# Side-chain recognition between a nanobody and WhiB

The target is the transcriptional regulator WhiB from Propionibacteriales: MSNLPCRDEPDLFFAESPRLLEQAQGLCAACPVRDLCLAGALERREPHGVWGGKILVGGQVVEHKRGRGRPRKTDVA

The starting binder is a nanobody (VHH): DVQLQESGGGLVQAGGSLRLSCAASGSSLRDYAVGWWRQAPGKEREFVARINTKGTIKLADSVKGRFTISIDSAENTLALQMNRLKPEDTAVYYCFAHDLAAYWGQGTQVTVSS

Co-folded model of the target and the binder:
Amino acid sequence: MSNLPCRDEPDLFFAESPRLLEQAQGLCAACPVRDLCLAGALERREPHGVWGGKILVGGQVVEHKRGRGRPRKTDVA
Amino acid sequence: DVQLQESGGGLVQAGGSLRLSCAASGSSLRDYAVGWWRQAPGKEREFVARINTKGTIKLADSVKGRFTISIDSAENTLALQMNRLKPEDTAVYYCFAHDLAAYWGQGTQVTVSS
């Protein structure tokens, strides 16, 4: 319980970047409190972050988050 | 379980310094992953700096070498020392704490004039 990945890397779990959020979701896959975490986050209507492997925006689960930025320059090279 | 109040924001010329402080009440900050995020008008929230529950510090690349994050456990405060400020640092800065829930301060405005 003391080794939860969201406590180690809060910058990842509360990021805006879709790539970083996908990494956070992967870390939640093995979390022993995954379902309880999601249920609590929905009850509290958490405005941001990955909770129980799901991305929340404005207190609601979204399938995935698209960043507002453009494709990275390296993606076209 | 924790209430966060930021202070220390204001107007400063480019190249100047500011020290933000985040006072916590209700719980000890040592039990939380803590940090600072910022948001400029019309932009997404941007990670600035954090101290995780193991005491490990991380700063965003855009502020490395200029900003320092620290925690004073005796005063139960989180600080962000901002040096060599640039106009691009203009934003509302939010104090953040995380355990099983997320807690955010109300924000303090930092404005860096050129």
């Amino acid at each position: 319980m003391s080794n939860l990945p969201c406590r180690d890397e809060p910058d990842l779990f509360f990021a805006e970047s879709p790539r970083l959020l996908e990494q956070a979701q992967g870390l939640c896959a093995a979390c022993p409190v995954r379902d309880l975490c999601l249920a609590g986050a929905l009850e509290r209507r958490e405005p941001h972050g990955v909770w129980g492997g799901k991305i929340l925006v404005g207190g609601q689960v979204v399938e995935h988050k698209r960043g507002r930025g453009r494709p990275r320059k390296t993606d076209v090279a | 379980d924790v209430q966060l109040q930021e202070s220390g924001g204001g107007l400063v010329q480019a190249g100047g310094s500011l020290r933000l402080s985040c006072a916590a009440s209700g719980s000890s900050l040592r039990d939380y992953a803590v940090g600072w995020w910022r948001q400029a008008p019309g932009k997404e929230r941007e990670f600035v700096a954090r101290i995780n529950t193991k005491g490990t510090i991380k700063l965003a690349d855009s502020v490395k070498g200029r900003f320092t994050i620290s925690i004073d456990s005796a005063e139960n405060t989180l600080a962000l020392q901002m040096n060599r400020l640039k106009p691009e640092d203009t934003a509302v800065y939010y104090c953040f704490a995380h355990d099983l829930a997320a807690y955010w301060g109300q924000g303090t405005q930092v404005t860096v004039s050129s």

The site combines helical residues of WhiB (Cys6, Arg7, Asp8, Pro10, Asp11, Phe14, Arg44) with loop residues including Glu16, Glu46, His48 and Trp51. The nanobody's CDR2 faces the two aspartates, CDR3 lies across Phe14 and Trp51 and reaches Arg44, and framework residues meet the target around Asp11, Phe14, Glu16 and His48. Numbering is sequential along each chain and follows no antibody scheme.

All structures and binding effects described here are computed predictions, not experimental measurements. Each mutant is made from the working design, the best so far, and compared with it. Edits always refer to the nanobody.

1. T53K/A101D. Thr53 in CDR2 grazes target Arg7 and Asp8, while Ala101 in CDR3 rests against target Arg44. The mutant is predicted to bind far worse, and no reliable complex emerges. An aspartate might be expected to pair with Arg44, but the target's Glu46 is also nearby and could repel it. Either edit may be responsible.

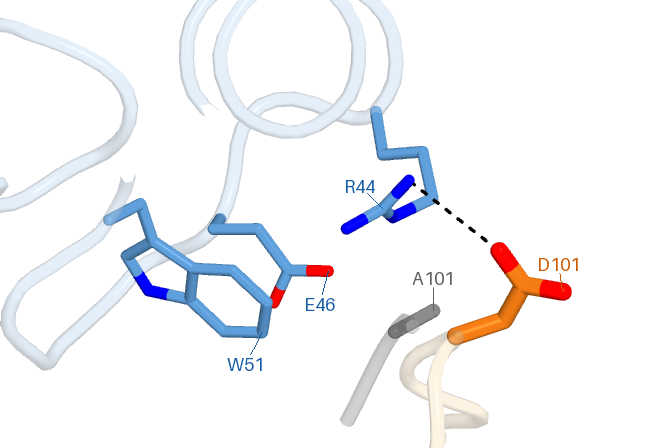
A101D near target Arg44, Glu46 and Trp51, with the old side chain gray, the new one orange and target residues blue, as in all close-ups. In every panel, a dashed line is a polar contact in that particular model; only those that persist from model to model count as bonds in the text.

2. T53S/A101V. The same light contact with target Arg7 and Asp8 is edited, along with the alanine beside target Arg44. Predicted affinity falls, and the binding geometry becomes uncertain. Serine removes a methyl group and valine adds branching, so a lost contact at 53 and crowding at 101 are both plausible.

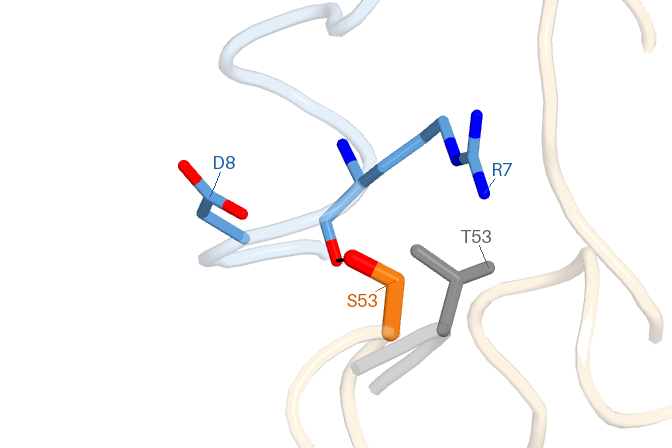
T53S with target Arg7 and Asp8.

3. R50P/T53R. In CDR2, Arg50 lies against target Pro10 and forms a salt bridge with Asp11; Thr53 sits at the edge of Arg7 and Asp8. The result is a large predicted loss, with no dependable pose. Proline cannot keep the salt bridge and may distort the strand, while the new arginine could be repelled by the target's Arg7.

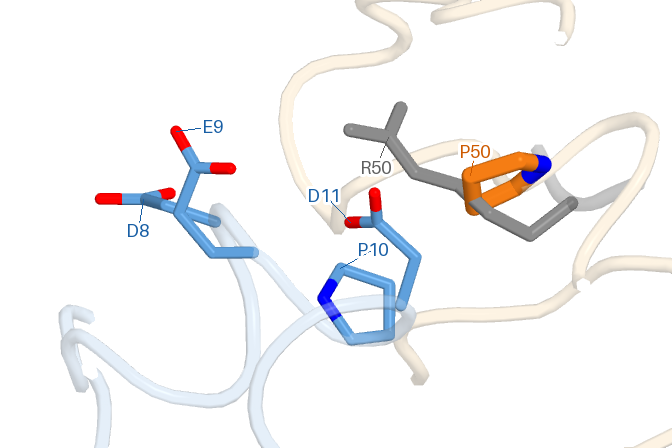
R50P with target Asp8, Glu9, Pro10 and Asp11.

4. D31E/N52F/F96L. Asp31 in CDR1 brushes target Arg7, Asn52 in CDR2 hydrogen-bonds to the backbone of target Asp8, and Phe96 in CDR3 covers target Pro10 and Phe14. Together the edits are predicted to impair binding severely, leaving the complex unresolved. Likely costs are the loss of a hydrogen-bonding amide at 52 and of a flat aromatic surface at 96.

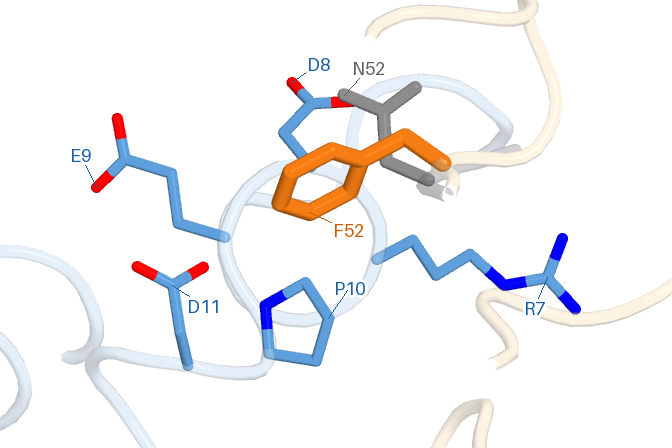
N52F, overlaid on the earlier design's pose, with target residues Arg7 through Asp11.

5. R50G/K54E/A101L. Arg50 and Lys54 of CDR2 form salt bridges with target Asp11 and Asp8, respectively, and Ala101 touches target Arg44. Predicted affinity falls steeply, and the nanobody finds no settled position. Removing one positive charge and reversing another probably spoils the match to this acidic patch, though leucine's bulk may contribute.

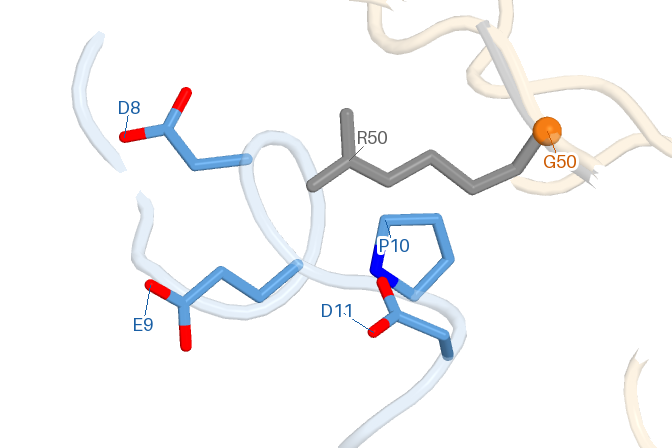
R50G, overlaid on the earlier design's pose, with target residues Asp8 through Asp11.

6. R50K/N52H. Arg50 pairs with target Asp11, and Asn52 bonds to the backbone of target Asp8. This mutant is predicted to bind much worse and has no trustworthy pose. Lysine keeps the charge and histidine remains polar, which suggests that reach and hydrogen-bond geometry matter at one or both positions.

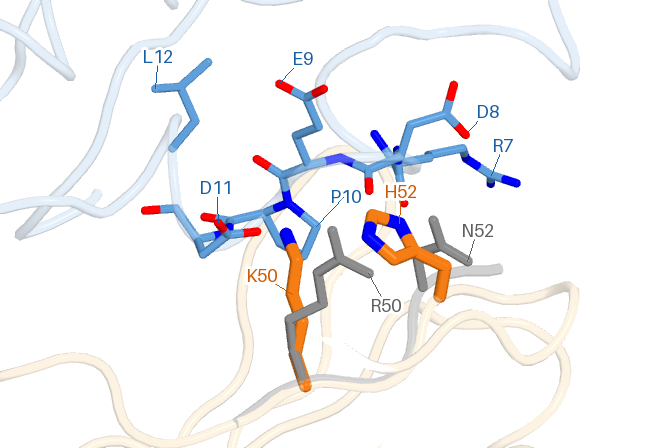
R50K/N52H, overlaid on the earlier design's pose, with target residues Arg7 through Leu12.

7. R50M/A101Y. The old residues contact target Pro10 and Asp11 from CDR2 and target Arg44 from CDR3. A large predicted loss follows, without a clear docking arrangement. Methionine resembles the hydrocarbon stem of arginine but offers Asp11 no charge, and tyrosine may not fit where alanine did.

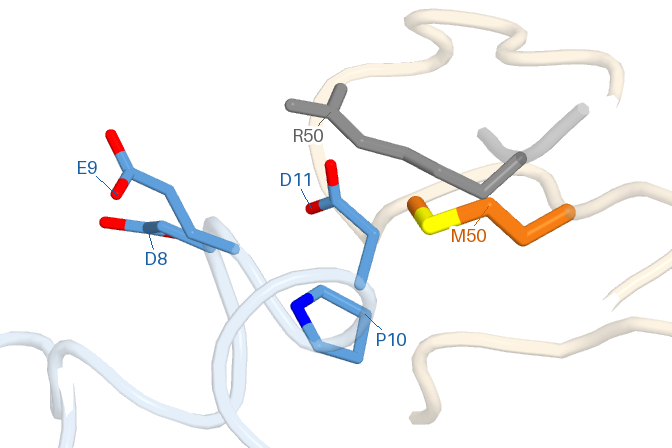
R50M with target Asp8, Glu9, Pro10 and Asp11.

8. K58H/H98M/A101Y. Lys58 in CDR2 forms a salt bridge with target Asp11, His98 in CDR3 nestles against target Cys6, Phe14 and Trp51, and Ala101 meets target Arg44. The combination is predicted to impair binding greatly, and its contacts cannot be assigned. It trades a full charge for a mostly neutral group, removes a ring from an aromatic cluster and enlarges position 101; any of these could matter.

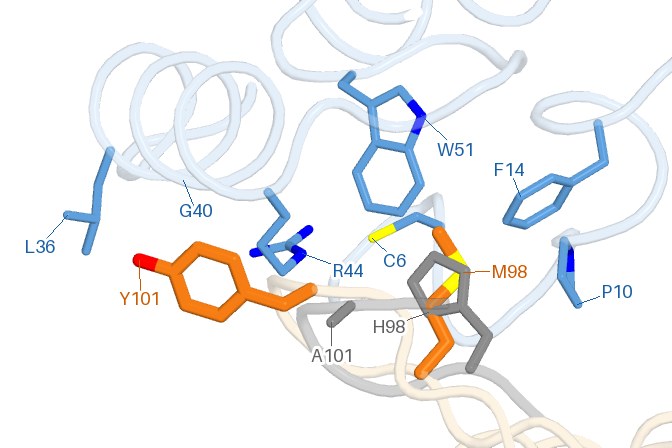
H98M/A101Y with target residues including Cys6, Phe14, Arg44 and Trp51.

9. R50Y/T53I/K58R. Arg50 and Lys58 both pair with target Asp11, while Thr53 only skims Arg7 and Asp8. The mutant is predicted to bind far worse, with no credible pose. Since position 58 stays positive, the missing charge at 50 is a reasonable suspect, but the edits are not tested separately.

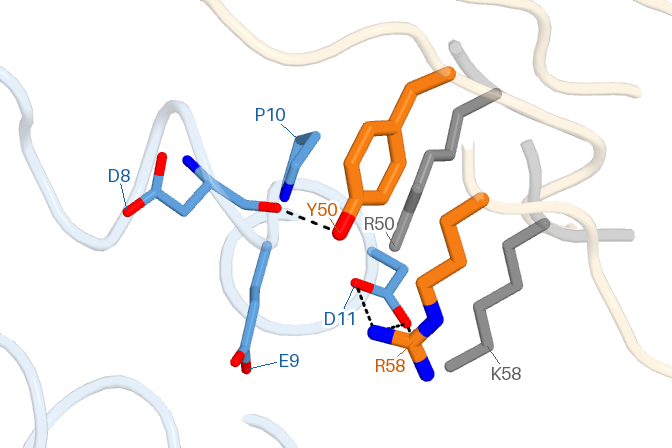
R50Y/K58R with target Asp8, Glu9, Pro10 and Asp11.

10. R50Y/T53D/D99P. Arg50 bridges to target Asp11, and both Thr53 and the CDR3 residue Asp99 lie at the fringe of target Arg7. Predicted affinity falls sharply, and the pose is again indeterminate. This mutant shares the loss of Arg50 with the previous one, and proline may also constrain CDR3 unfavorably.

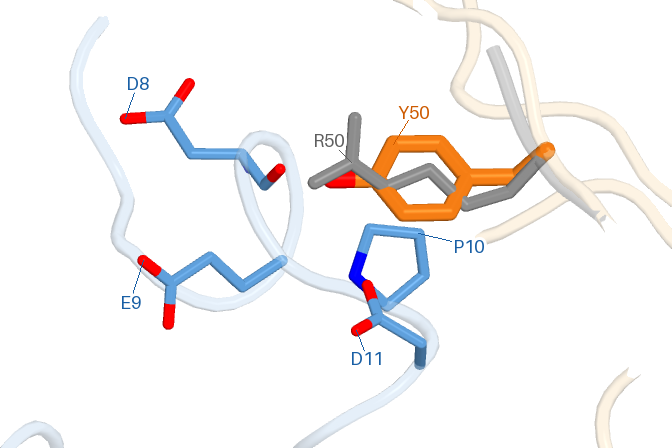
R50Y, overlaid on the earlier design's pose, with target residues Asp8 through Asp11.

11. T53I/A102S. Thr53 has only glancing contact with target Arg7 and Asp8. Ala102 in CDR3 lies against target Phe14 and Trp51, and its backbone hydrogen-bonds to Glu46. This mutant is predicted to bind better and becomes the working design. Ser102 keeps those contacts and adds a side-chain hydrogen bond to Glu46. Ile53 rests on Arg7 and forms a backbone-to-backbone hydrogen bond with it. The nanobody's Ala33 now touches Arg7 too, and Asp99 gains a backbone hydrogen bond to it. Closer seating around Arg7 and the added hydroxyl probably both help. T53I was also in mutant 9, so an edit cannot be judged apart from its companions.

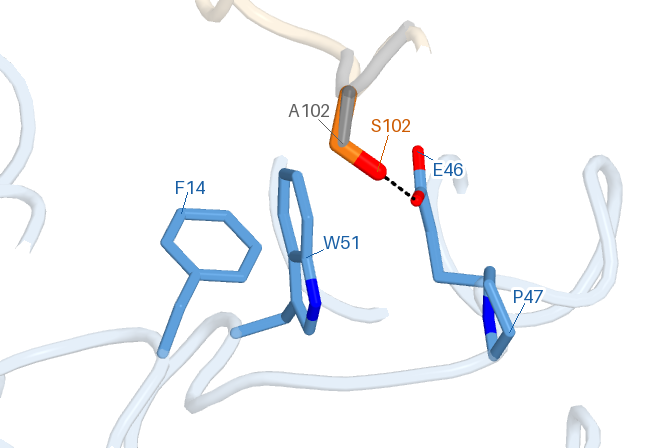
A102S with target Phe14, Glu46, Pro47 and Trp51.

12. N52R/F96I/S102I. Asn52 bonds to the backbone of target Asp8, Phe96 covers target Pro10 and Phe14, and Ser102 bonds to target Glu46 beside Phe14 and Trp51. The predicted loss is large, and no well-defined complex remains. Isoleucine supplies neither the ring at 96 nor the hydroxyl at 102, and arginine may be too long for position 52 despite the nearby acid.

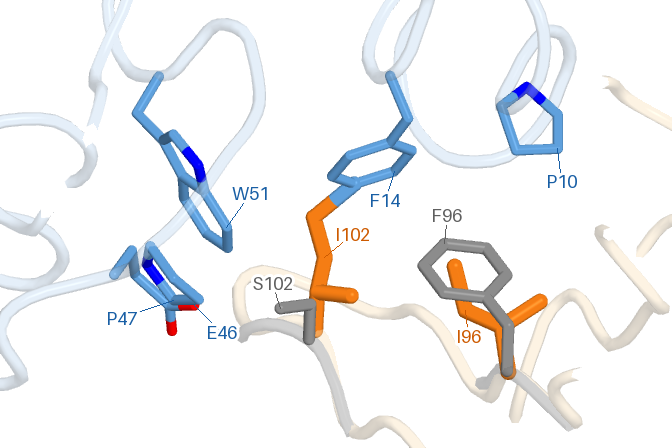
S102I/F96I with target Pro10, Phe14, Glu46, Pro47 and Trp51.

13. N52S/L100R. Asn52 touches target Asp8, and Leu100 in CDR3 hydrogen-bonds through its backbone to target Arg44. These edits are predicted to impair binding severely, leaving the orientation in doubt. Serine may be too short to replace the amide, and Arg100 brings positive charge toward a region that already holds the target's Arg7 and Arg44.

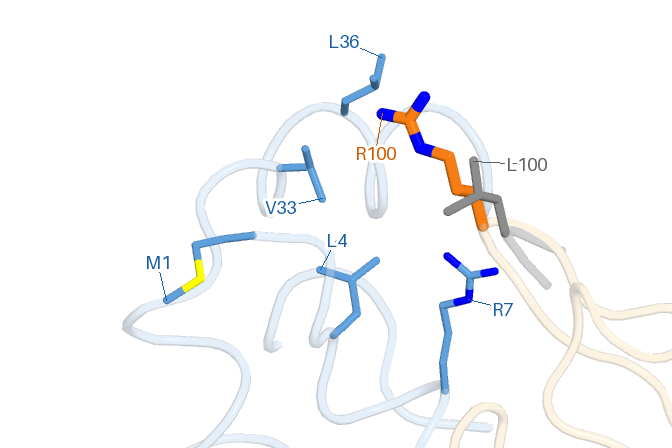
L100R with target Met1, Leu4, Arg7, Val33 and Leu36.

14. F96L/S102V. Phe96 and Ser102 both touch target Phe14, with the former also on Pro10 and the latter on Trp51 and Glu46. The mutant is predicted to bind much worse and yields no firm pose. As in mutant 12, a ring and a hydroxyl give way to branched aliphatic groups, which suggests that hydrophobicity alone is insufficient here.

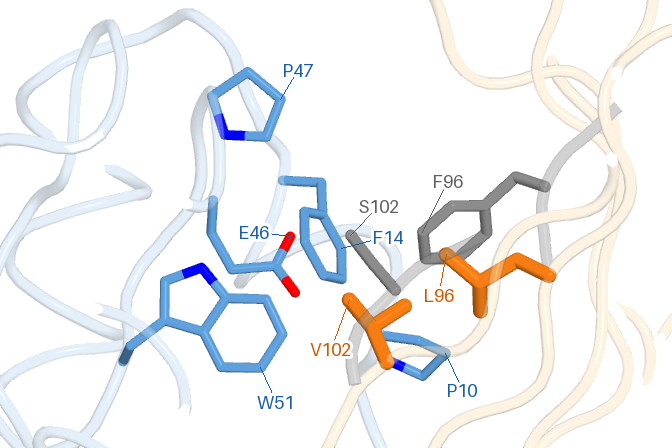
S102V/F96L with target Pro10, Phe14, Glu46, Pro47 and Trp51.

15. F96W/D99E. Phe96 sits against target Pro10 and Phe14, and Asp99 has a backbone hydrogen bond to target Arg7. Predicted affinity falls a long way, with no reliable arrangement of the chains. Glutamate preserves the charge and backbone, so the larger indole overfilling the space at 96 seems the likelier explanation, though it is not isolated.

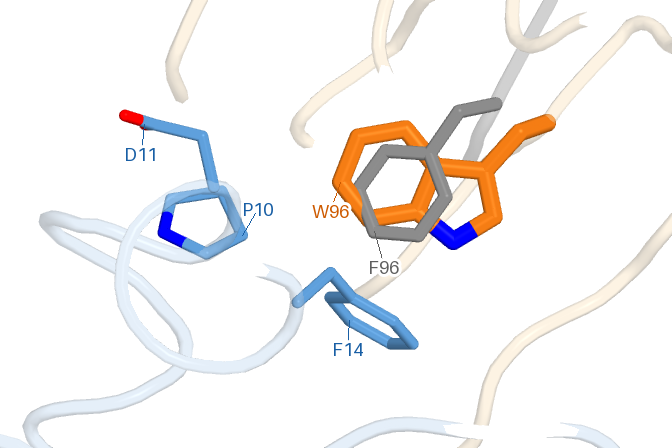
F96W with target Pro10, Asp11 and Phe14.

16. S28T/I53D/H98F. Ser28 in CDR1 has no lasting contact with the target. Ile53 lies along target Arg7, and His98 meets target Cys6, Phe14 and Trp51. The result is a predicted gain, and all three edits enter the working design. Phe98 keeps histidine's contacts and also reaches Arg7; its nonpolar ring plausibly suits the aromatic cluster better. Asp53 exchanges the backbone hydrogen bond with Arg7 for a salt bridge, although it sits near the like charge of target Asp8. Thr28 remains uninvolved, so the contacts suggest no role for it.

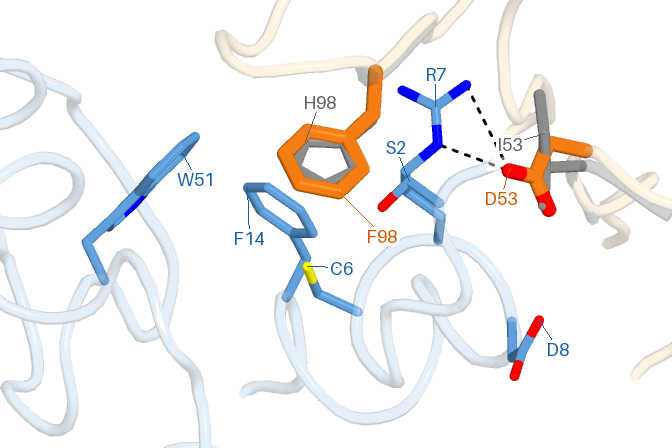
H98F/I53D with target residues including Cys6, Arg7, Asp8, Phe14 and Trp51.

17. D99W/L100A. Both old residues make backbone hydrogen bonds, Asp99 to target Arg7 and Leu100 to target Arg44. The pair is predicted to improve binding and is carried into the working design. Both bonds persist, and Trp99 now lies against Arg7, where an indole could offer a cation–π interaction. Elsewhere in the nanobody, Asn52 gains a hydrogen bond to the side chain of target Asp8 and Asp53 regains the backbone bond with Arg7, while Arg50 loses a bond to the Asp8 backbone. Fuller enclosure of Arg7 is the likely benefit, and the leucine side chain appears dispensable.

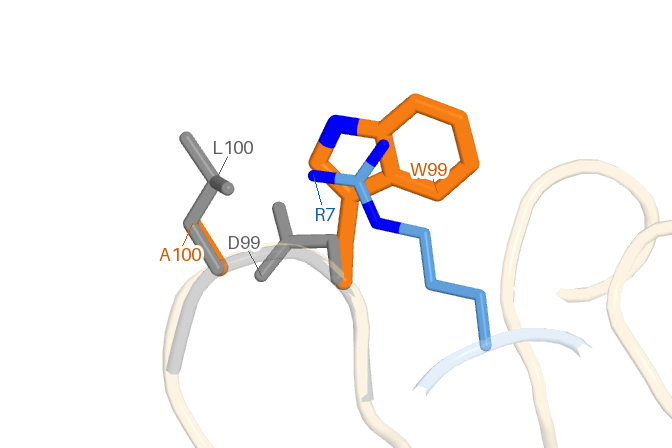
L100A/D99W with target Arg7.

18. R50Q/F96V. Arg50 contacts target Pro10 and pairs with Asp11, while Phe96 spans target Pro10 and Phe14. A large predicted loss results, and the complex cannot be placed with confidence. Glutamine is polar but uncharged and valine is much smaller than phenylalanine, so the contacts added in earlier mutants apparently cannot compensate.

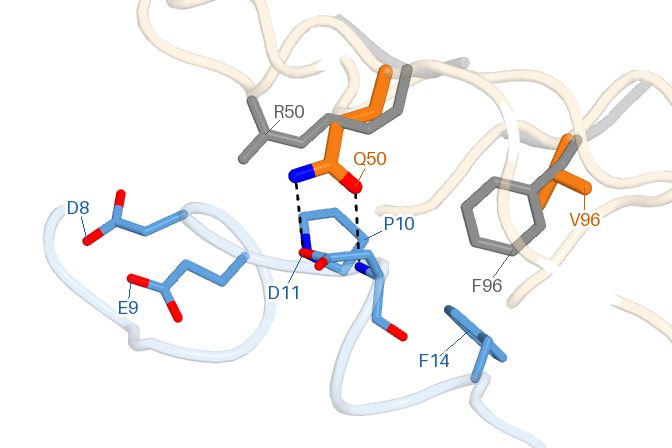
R50Q/F96V with target Asp8, Glu9, Pro10, Asp11 and Phe14.

19. K58G/W99S. Lys58 forms a salt bridge with target Asp11, and Trp99 lies against target Arg7 and bonds to it through the backbone. The mutant is predicted to bind worse and is set aside. Gly58 makes no steady contact, and Ser99 only grazes Arg7. The bond from Asn52 to the target's Asp8 side chain and the backbone bond from Asp53 to Arg7 also disappear. Both appeared when Trp99 was introduced, suggesting that it helps seat CDR2, though the missing salt bridge may account for some of the loss.

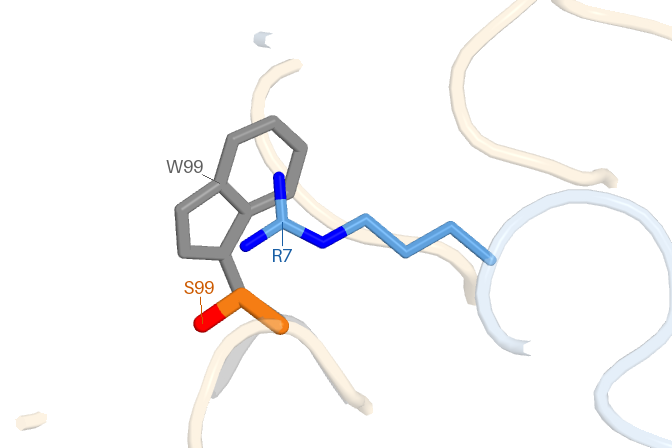
W99S with target Arg7.

The best design overall is mutant 17, which carries S28T/T53D/H98F/D99W/L100A/A102S relative to the start and is predicted to bind far better, with a confidently modelled interface.

Its sequence is: DVQLQESGGGLVQAGGSLRLSCAASGSTLRDYAVGWWRQAPGKEREFVARINDKGTIKLADSVKGRFTISIDSAENTLALQMNRLKPEDTAVYYCFAFWAASYWGQGTQVTVSS

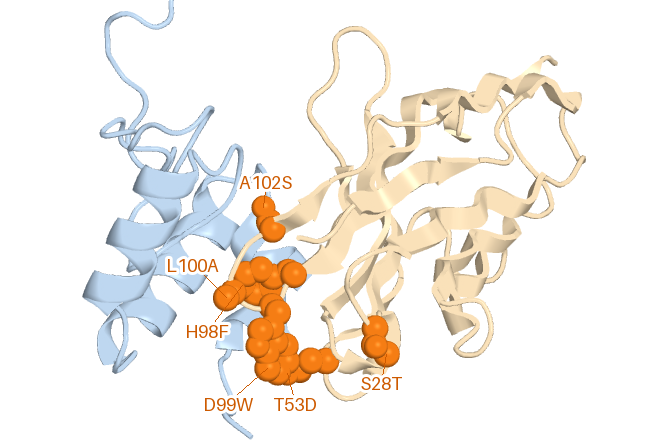
The whole final complex, with the target pale blue, the binder pale orange and side chains that differ from the start shown as orange spheres.

The predictions favor a binder that meets WhiB's acidic patch with positive charge: Arg50 and Lys58 at target Asp11 and Lys54 at target Asp8, with the compact amide of Asn52 bonding to Asp8. On the nonpolar surface they favor phenylalanine at 96, over target Pro10 and Phe14, and at 98, against Cys6, Phe14 and Trp51. The unedited framework residues Trp37, Arg45, Phe47 and Trp104 complete the interface.

Each predicted gain adds contact with target Arg7. The favored arrangement surrounds it with Phe98, Trp99 and position 53, where isoleucine and aspartate both appear in improved designs; the final Asp53 holds it through close contact and a backbone bond. The end of CDR3 is best kept small, with alanines at 100 and 101 by target Arg44 and a serine at 102 bonding to target Glu46.

The predictions argue against replacing Arg50, Asn52 or Phe96, even conservatively, against enlarging Ala101, and against branched hydrophobic residues at 102. Because every mutant combines edits, these preferences are inferred from recurring patterns, and none rests on a single substitution tested alone.